Engineer: I'd like to start with the surface the binder covers. It is one face of a DUF2188 domain-containing protein from Lysobacter, possibly just one domain of it, where neighbouring strands show aromatic and greasy side chains and loops add charge at the edges.
The target sequence: MRRVTFYAMQVGDHWEVACSQRGIEPQRHEDRARALAAAQEGAQGLWARERIATAVVVSEDDGGWHQAATYGDLLDF
The starting nanobody, numbered straight along the chain: QVQLQQSGGGLVQAGGSLRLSCAASGRTDSIFATGWFRQAPGKEREFVGGINADIDRPTYADSVRGRFTISRDDAKATVYLQMNSLKPEDTAVYYCATSGLEDFGPNIRAYSIWGQGTQVTVSS

Structure prediction before any mutation:
């Protein structure tokens, strides 16, 4: 079982926030700071409301993806 | 808990194409990302590209961008590396690896489970 993950990622000249949950459409943002803030708000909100463990992952210039935040503990099953 | 089985390598002429496969078994729902790495004789293992389990936006090293394509087949728990316009400089042992962490990319330390390696040889 993995965290529900919110991705803040650069797409060309703009940024998007996407989610690992199905049925959620990516949302466009003007820059990294806005995308990251929206991803953090979504991840924190989902944990607060539903107690679903979440993460925020941010794309980097080197082609990697890095964890920026986590909310809630991930239970081993 | 996760096992990786690689296939698809071999010998090819420059300009040719090969497709590598990386089939996962076991607890495949724990896989966050799959990366491809390669190691030429006498060199360090280097990142080729990777793909996230959640979104279909592969990442590539500059040296292969535009020539290599990464895709996945979720029903088969398999990630593919399509290598086109191959050059002798692409000759290496290719490895797939998986991460169960919310990090992936060129950082080799993010990857905990590795395939056995597949030789790709590109003749001039």
């Amino acid at each position: 079982m993995r965290r529900v993950t919110f991705y803040a990622m650069q797409v060309g000249d703009h940024w998007e926030v996407a989610c690992s949950q199905r049925g959620i459409e990516p949302q466009r943002h003007e820059d990294r700071a806005r995308a990251l803030a929206a991803a953090q708000e979504g991840a924190q909100g989902l944990w607060a409301r539903e107690r679903i463990a979440t993460a925020v992952v941010v794309s980097e210039d080197d082609g990697g993806w890095h964890q920026a935040a986590t909310y809630g503990d991930l239970l081993d099953f | 808990q996760v096992q990786l089985q690689q296939s698809g390598g071999g010998l090819v002429q420059a300009g040719g194409s090969l497709r590598l496969s990386c089939a996962a078994s076991g607890r495949t729902d724990s896989i966050f990302a799959t990366g491809w790495f390669r190691q030429a004789p006498g060199k360090e293992r280097e990142f080729v590209g990777g793909i996230n389990a959640d979104i279909d936006r592969p990442t590539y090293a500059d040296s292969v961008r535009g020539r290599f394509t990464i895709s996945r087949d979720d029903a088969k728990a398999t990630v593919y590396l399509q290598m086109n316009s191959l050059k002798p400089e692409d000759t290496a042992v290719y490895y797939c690896a998986t991460s169960g962490l919310e990090d992936f990319g060129p950082n080799i330390r993010a990857y905990s489970i590795w395939g056995q390696g597949t030789q790709v040889t590109v003749s001039s």
What holds the two together?

Analyst: On the target, Y7, M9 and W65 form the greasy middle, with R2 on one side and G63, H66 and Q67 on another. All three binder loops reach this face. In CDR2, D54 pairs its charge with R2, and I55 packs against Y7, M9 and W65. In CDR3, F104 lies on W65. No measurement supports any of this: the structures and the verdicts on binding are all computed.

Engineer: Take F32A+D54W, in CDR1 and CDR2. F32 packs on the target's Y7. D54 makes a salt bridge with R2, hydrogen-bonds to Y7 and also touches S20. Does this pair reduce the binder's affinity for the target?

Analyst: Yes, the predicted affinity drops a long way, so the starting design remains the baseline. The model finds no placement of this mutant that it trusts. A likely reason is that W54 has no negative charge to offer R2, while A32 is too small to replace the ring on Y7. The two effects can't be separated here.

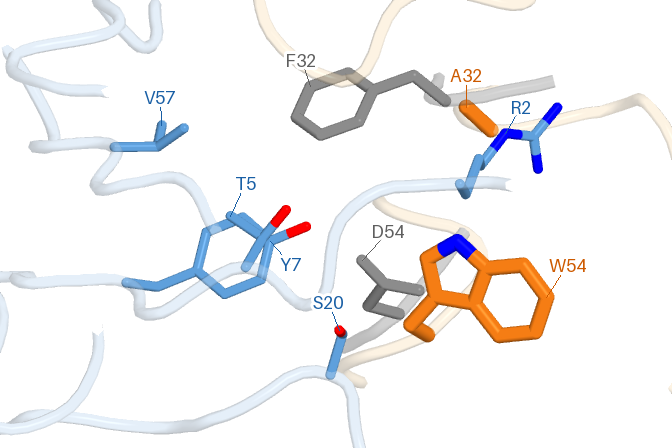
The replacements F32A and D54W in close-up, near R2, Y7 and S20 of the target, with the old side chains gray, the new ones orange and the target's residues blue. Each close-up shows one of several predicted models, with close polar atoms joined by dashes; only those that persist from model to model count as bonds in the text.

Engineer: Next is N52K+E102W. N52, in CDR2, hydrogen-bonds to Y7 and packs on it; E102, in CDR3, rests on Q67. Tell me plainly whether the pair helps or harms binding.

Analyst: It harms it, and badly, by prediction. The baseline is unchanged. Again no trustworthy pose emerges, so there are no new contacts to read. Both new side chains are much larger than the old ones, and crowding is a reasonable guess, but the pair doesn't show which one matters more.

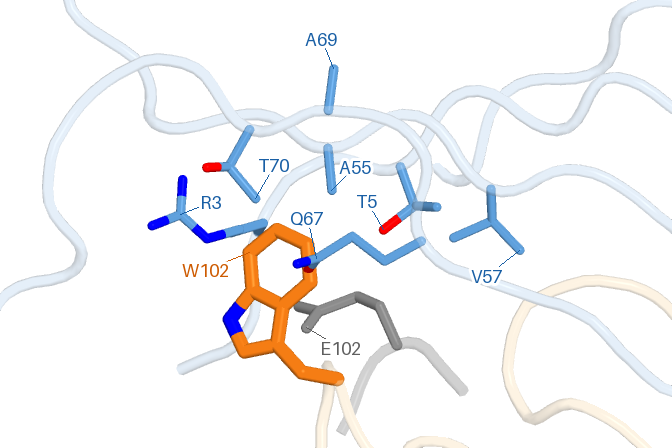
E102W laid onto the earlier design's pose, near A55, V57 and Q67 of the target.

Engineer: Were the binder to carry R57Y+D103Y, how would it fare against the baseline? R57 in CDR2 packs on M9. D103 in CDR3 packs on H66 and hydrogen-bonds to the backbone of Q67.

Analyst: Likely worse, though the predicted loss is less severe than for the previous two mutants. The starting design stays in place. The model can't settle on a pose. Each replacement trades a charged side chain for a bulky, neutral ring, which may suit neither spot, but the blame can't be divided.

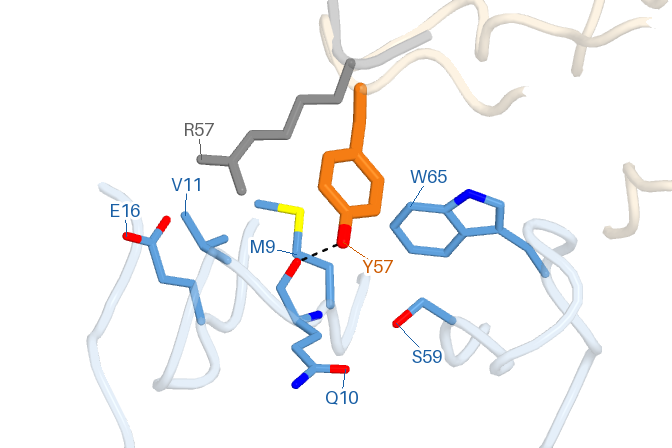
R57Y in close-up, near M9, E16 and W65 of the target.

Engineer: Now I31D+F104V. I31, in CDR1, uses its backbone to hydrogen-bond to R2. F104 packs on W65 and pairs with it backbone to backbone. Is this mutant an improvement or a regression?

Analyst: A regression, and a large one in the predictions, so it isn't carried forward. No dependable pose is found. V104 has no aromatic ring to lay against W65, which probably costs something. The part played by D31 stays unclear.

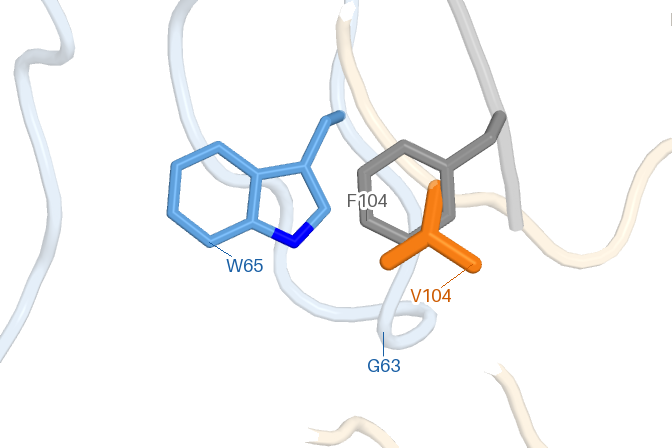
F104V laid onto the earlier design's pose, beside G63 and W65 of the target.

Engineer: Suppose position 104 keeps a ring: R57L+F104Y. The old residues are the same R57 on M9 and F104 on W65. Does this hurt binding?

Analyst: Yes, it is expected to bind less well, by a plain margin, and the baseline holds. The modelled complex is too uncertain to give contacts. L57 can still be greasy beside M9 but has lost the positive charge, which may be the cost. F104Y can't be cleared on this evidence.

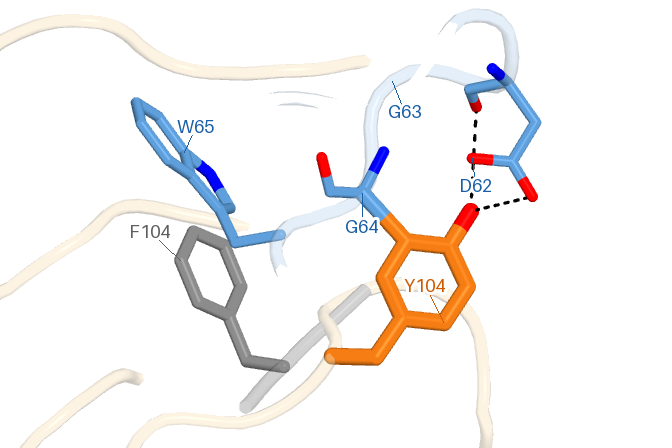
F104Y in close-up, near G63, G64 and W65 of the target.

Engineer: Then test position 57 alone, with R57D. The arginine packs on M9. Does this give the target a stronger partner than the baseline?

Analyst: No, a much weaker one, according to the model, and R57 stays. No reliable pose survives. Here a single replacement carries the whole effect. It puts a negative charge where a positive one was, in a neighbourhood that includes the target's acidic E16, so repulsion is a plausible cause.

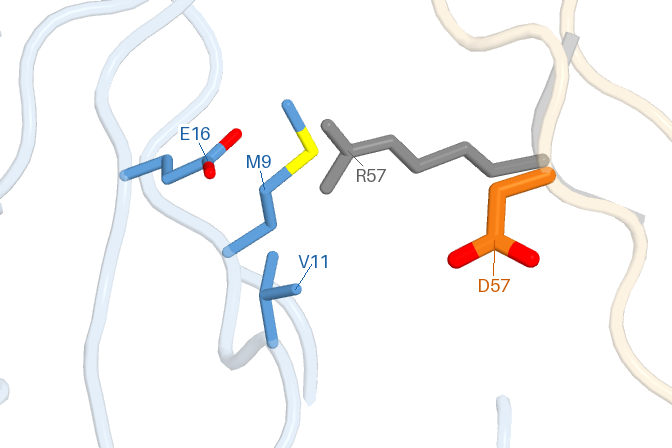
R57D laid onto the earlier design's pose, near M9, V11 and E16 of the target.

Engineer: Back to CDR1 with F32I alone. F32 packs on Y7. Does swapping the ring for a branched aliphatic chain reduce affinity?

Analyst: No, the predicted affinity stays about the same. With no gain, the baseline doesn't change. The binder shifts on the target, and I32 makes only slight contact with R2 and Y7. N52 loses its hydrogen bond to Y7, and T59 loses its contacts with G63. The contacts alone would suggest a loss, so they don't explain the level result.

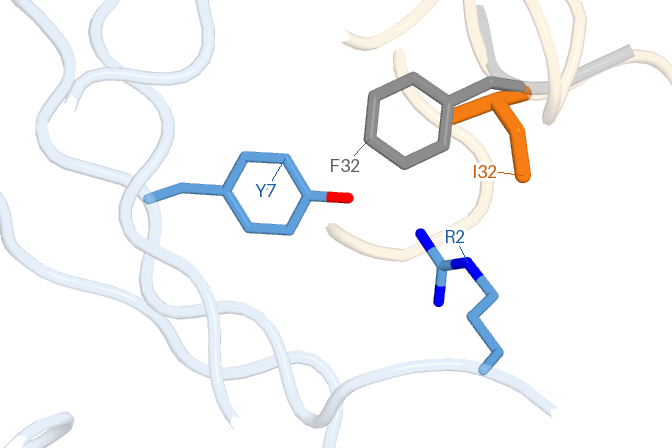
F32I in close-up beside R2 and Y7 of the target, with the old binder laid onto the new pose.

Engineer: That brings up T59 in CDR2, whose side chain hydrogen-bonds to the backbone of G63 and packs there. Tell me plainly whether T59M helps or harms.

Analyst: It harms, with a large predicted drop, and T59 is kept. The model gives no pose worth reading. Methionine is longer and lacks threonine's hydroxyl. Since F32I gives up the same hydrogen bond at no predicted cost, the added length seems the likelier problem.

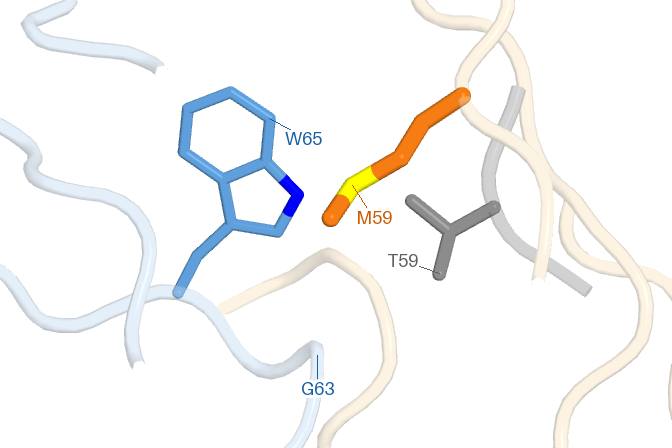
T59M in close-up, near G63 and W65 of the target.

Engineer: Were the binder to carry D54A+F104Y, how would it compare? D54 holds R2 by charge and also contacts Y7 and S20; F104 sits on W65.

Analyst: Likely far worse than the baseline, which stands. Once more, there is no pose to rely on. A54 can't form a salt bridge, so R2 probably loses its charged partner. That is an inference, because F104Y is present too.

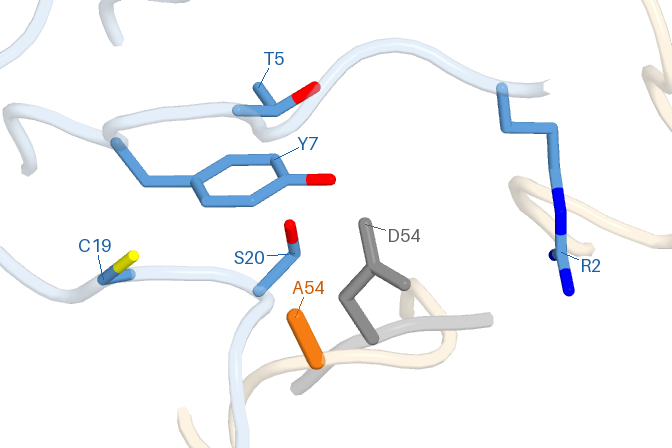
D54A in close-up, near R2, Y7 and S20 of the target.

Engineer: R2 seems to like acids, so what about I31E? I31 touches R2 only through its backbone. Is the mutant an improvement or a regression?

Analyst: A regression, and a steep one in the modelled ranking. I31 remains. No credible pose appears. Simple charge matching would have favored an acid near R2, and a backbone bond doesn't obviously depend on the side chain, so the known contacts don't explain this result.

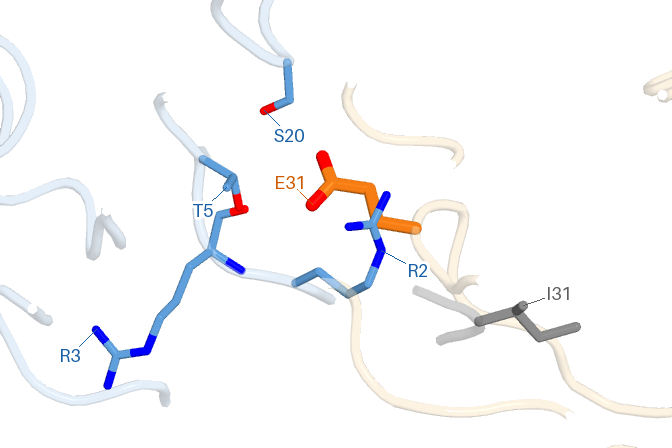
I31E laid onto the earlier design's pose, near R2, R3 and S20 of the target.

Engineer: Try N52D+F104Y. N52 hydrogen-bonds to Y7 and packs on it, and F104 covers W65. Does the pair hurt binding?

Analyst: No, predicted binding is essentially unchanged, so the starting design is still the baseline. D52 now only grazes Y7, while Y104 keeps both the packing on W65 and the backbone pairing. A tyrosine ring can apparently do the phenylalanine's job, at least in this company.

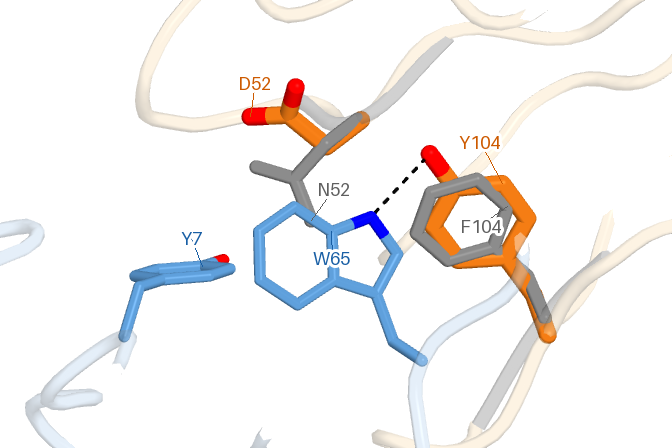
N52D and F104Y in close-up, near Y7 and W65 of the target.

Engineer: Now F32Y+E102L. F32 packs on Y7, and E102 packs on Q67. Does this give the target a stronger partner?

Analyst: Yes, a much stronger one, by prediction, and this mutant becomes the baseline. Y32 packs on R2 and hydrogen-bonds to the backbone of R3. L102 reaches A55 and V57 as well as Q67. D29 gains a backbone hydrogen bond to R2, and D103 now packs on Q67, though T59 loses its hydrogen bond to G63. A greasy leucine plausibly suits A55 and V57 better than a charged glutamate, but the two replacements share the credit.

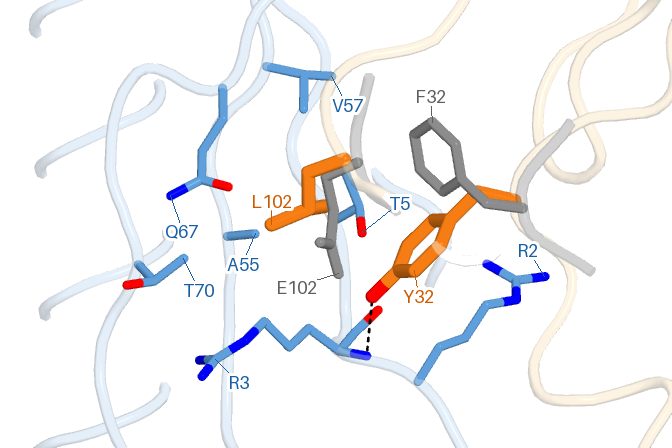
F32Y and E102L in close-up, near R2, R3, A55, V57 and Q67 of the target.

Engineer: On that new baseline, take N52S. N52 still hydrogen-bonds to Y7 and packs on it. Does the shorter side chain reduce affinity?

Analyst: No, it is predicted to raise it, by a plain margin, and S52 is carried forward. S52 packs on Y7 without the hydrogen bond, and D29 now pairs with R2 backbone to backbone. A smaller residue may let the loops settle better, but the contact changes are too modest to prove that.

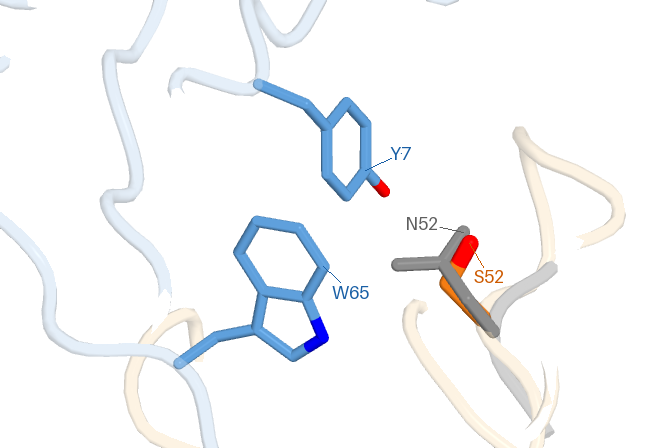
N52S in close-up, near Y7 and W65 of the target.

Engineer: Next door is A53, which makes only slight contact with R2. Tell me plainly whether A53L helps or harms.

Analyst: It harms, and the predicted loss is large. A53 stays in the baseline. L53 finds no lasting contact on the target, D29 loses its backbone pairing with R2, and S52 comes off Y7. Leucine's extra bulk is the likely culprit.

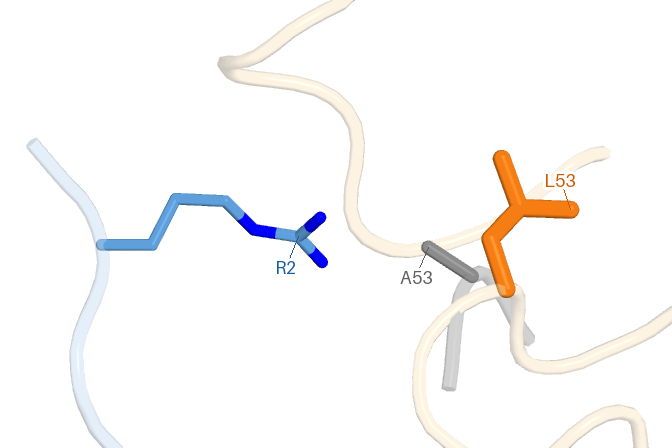
A53L in close-up, beside R2 of the target.

Engineer: How would D29S+D103S fare against the baseline? D29's side chain hydrogen-bonds to the backbone of M1, and its backbone pairs with R2. D103 bonds to H66 and to the backbone of Q67, and packs on both.

Analyst: Likely far worse, so neither serine is kept. S29 has only a faint touch on R2. S103 keeps the bond to the backbone of Q67 but loses H66. S52 gains a hydrogen bond to Y7, which evidently doesn't compensate. Serine is shorter and uncharged, so both sites probably lose reach, in unknown shares.

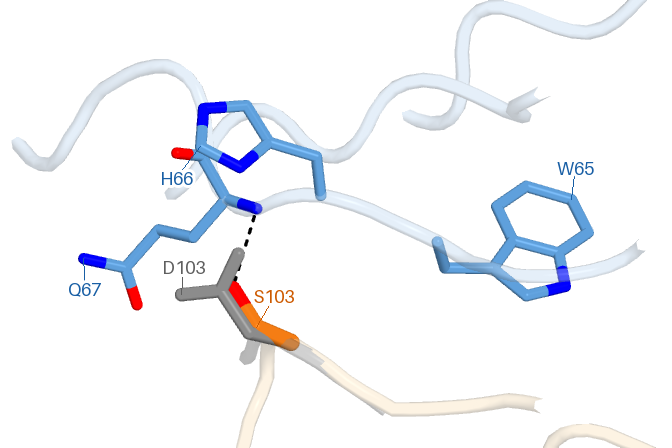
D103S in close-up, near W65, H66 and Q67 of the target.

Engineer: Then S52T. S52 packs on Y7, and threonine adds one methyl group. Improvement or regression?

Analyst: A regression, plain rather than large in the predictions, and S52 stays. T52 packs on both Y7 and W65, and D29 adds packing on M1. The contacts look richer, so they don't explain the loss.

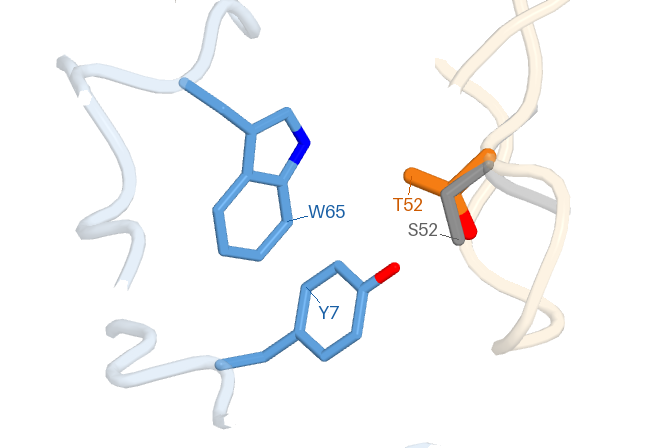
S52T in close-up, near Y7 and W65 of the target.

Engineer: Which design comes out on top, then?

Analyst: The start plus F32Y, E102L and N52S, predicted to bind far better than the original.
The best design: QVQLQQSGGGLVQAGGSLRLSCAASGRTDSIYATGWFRQAPGKEREFVGGISADIDRPTYADSVRGRFTISRDDAKATVYLQMNSLKPEDTAVYYCATSGLLDFGPNIRAYSIWGQGTQVTVSS

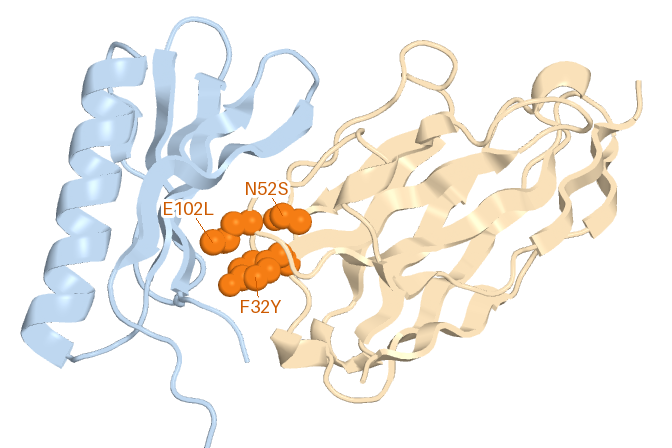
The whole final complex, with the target pale blue, the binder pale orange and the side chains that differ from the start shown as orange spheres.

Engineer: What does this target want from a binder?

Analyst: The predictions favor an acid at 54 to meet R2, since neither tryptophan nor alanine works there, although both were tried in pairs. They favor arginine at 57, which in the final model packs on M9 and forms a salt bridge with E16; aspartate alone is very costly, and tyrosine and leucine fail in company.

Position 104 wants a ring on W65. Tyrosine can hold the same contacts, while valine appears only in a failed pair. Position 102 favors leucine over A55, V57 and Q67, and position 32 favors tyrosine beside R2 and R3, but those two gains are inseparable. Isoleucine at 32 merely breaks even.

In CDR2, keep things compact: serine at 52, alanine at 53, threonine at 59. Leucine at 53 and methionine at 59 are each very costly alone, and even threonine at 52 loses ground. Keep I31 too, as glutamate there fails for reasons the contacts don't show. D29 and D103 look worth keeping, though their serine swaps were only tested together. I55 and P106 also touch the target, on the greasy middle and on D62, but no replacement tests them.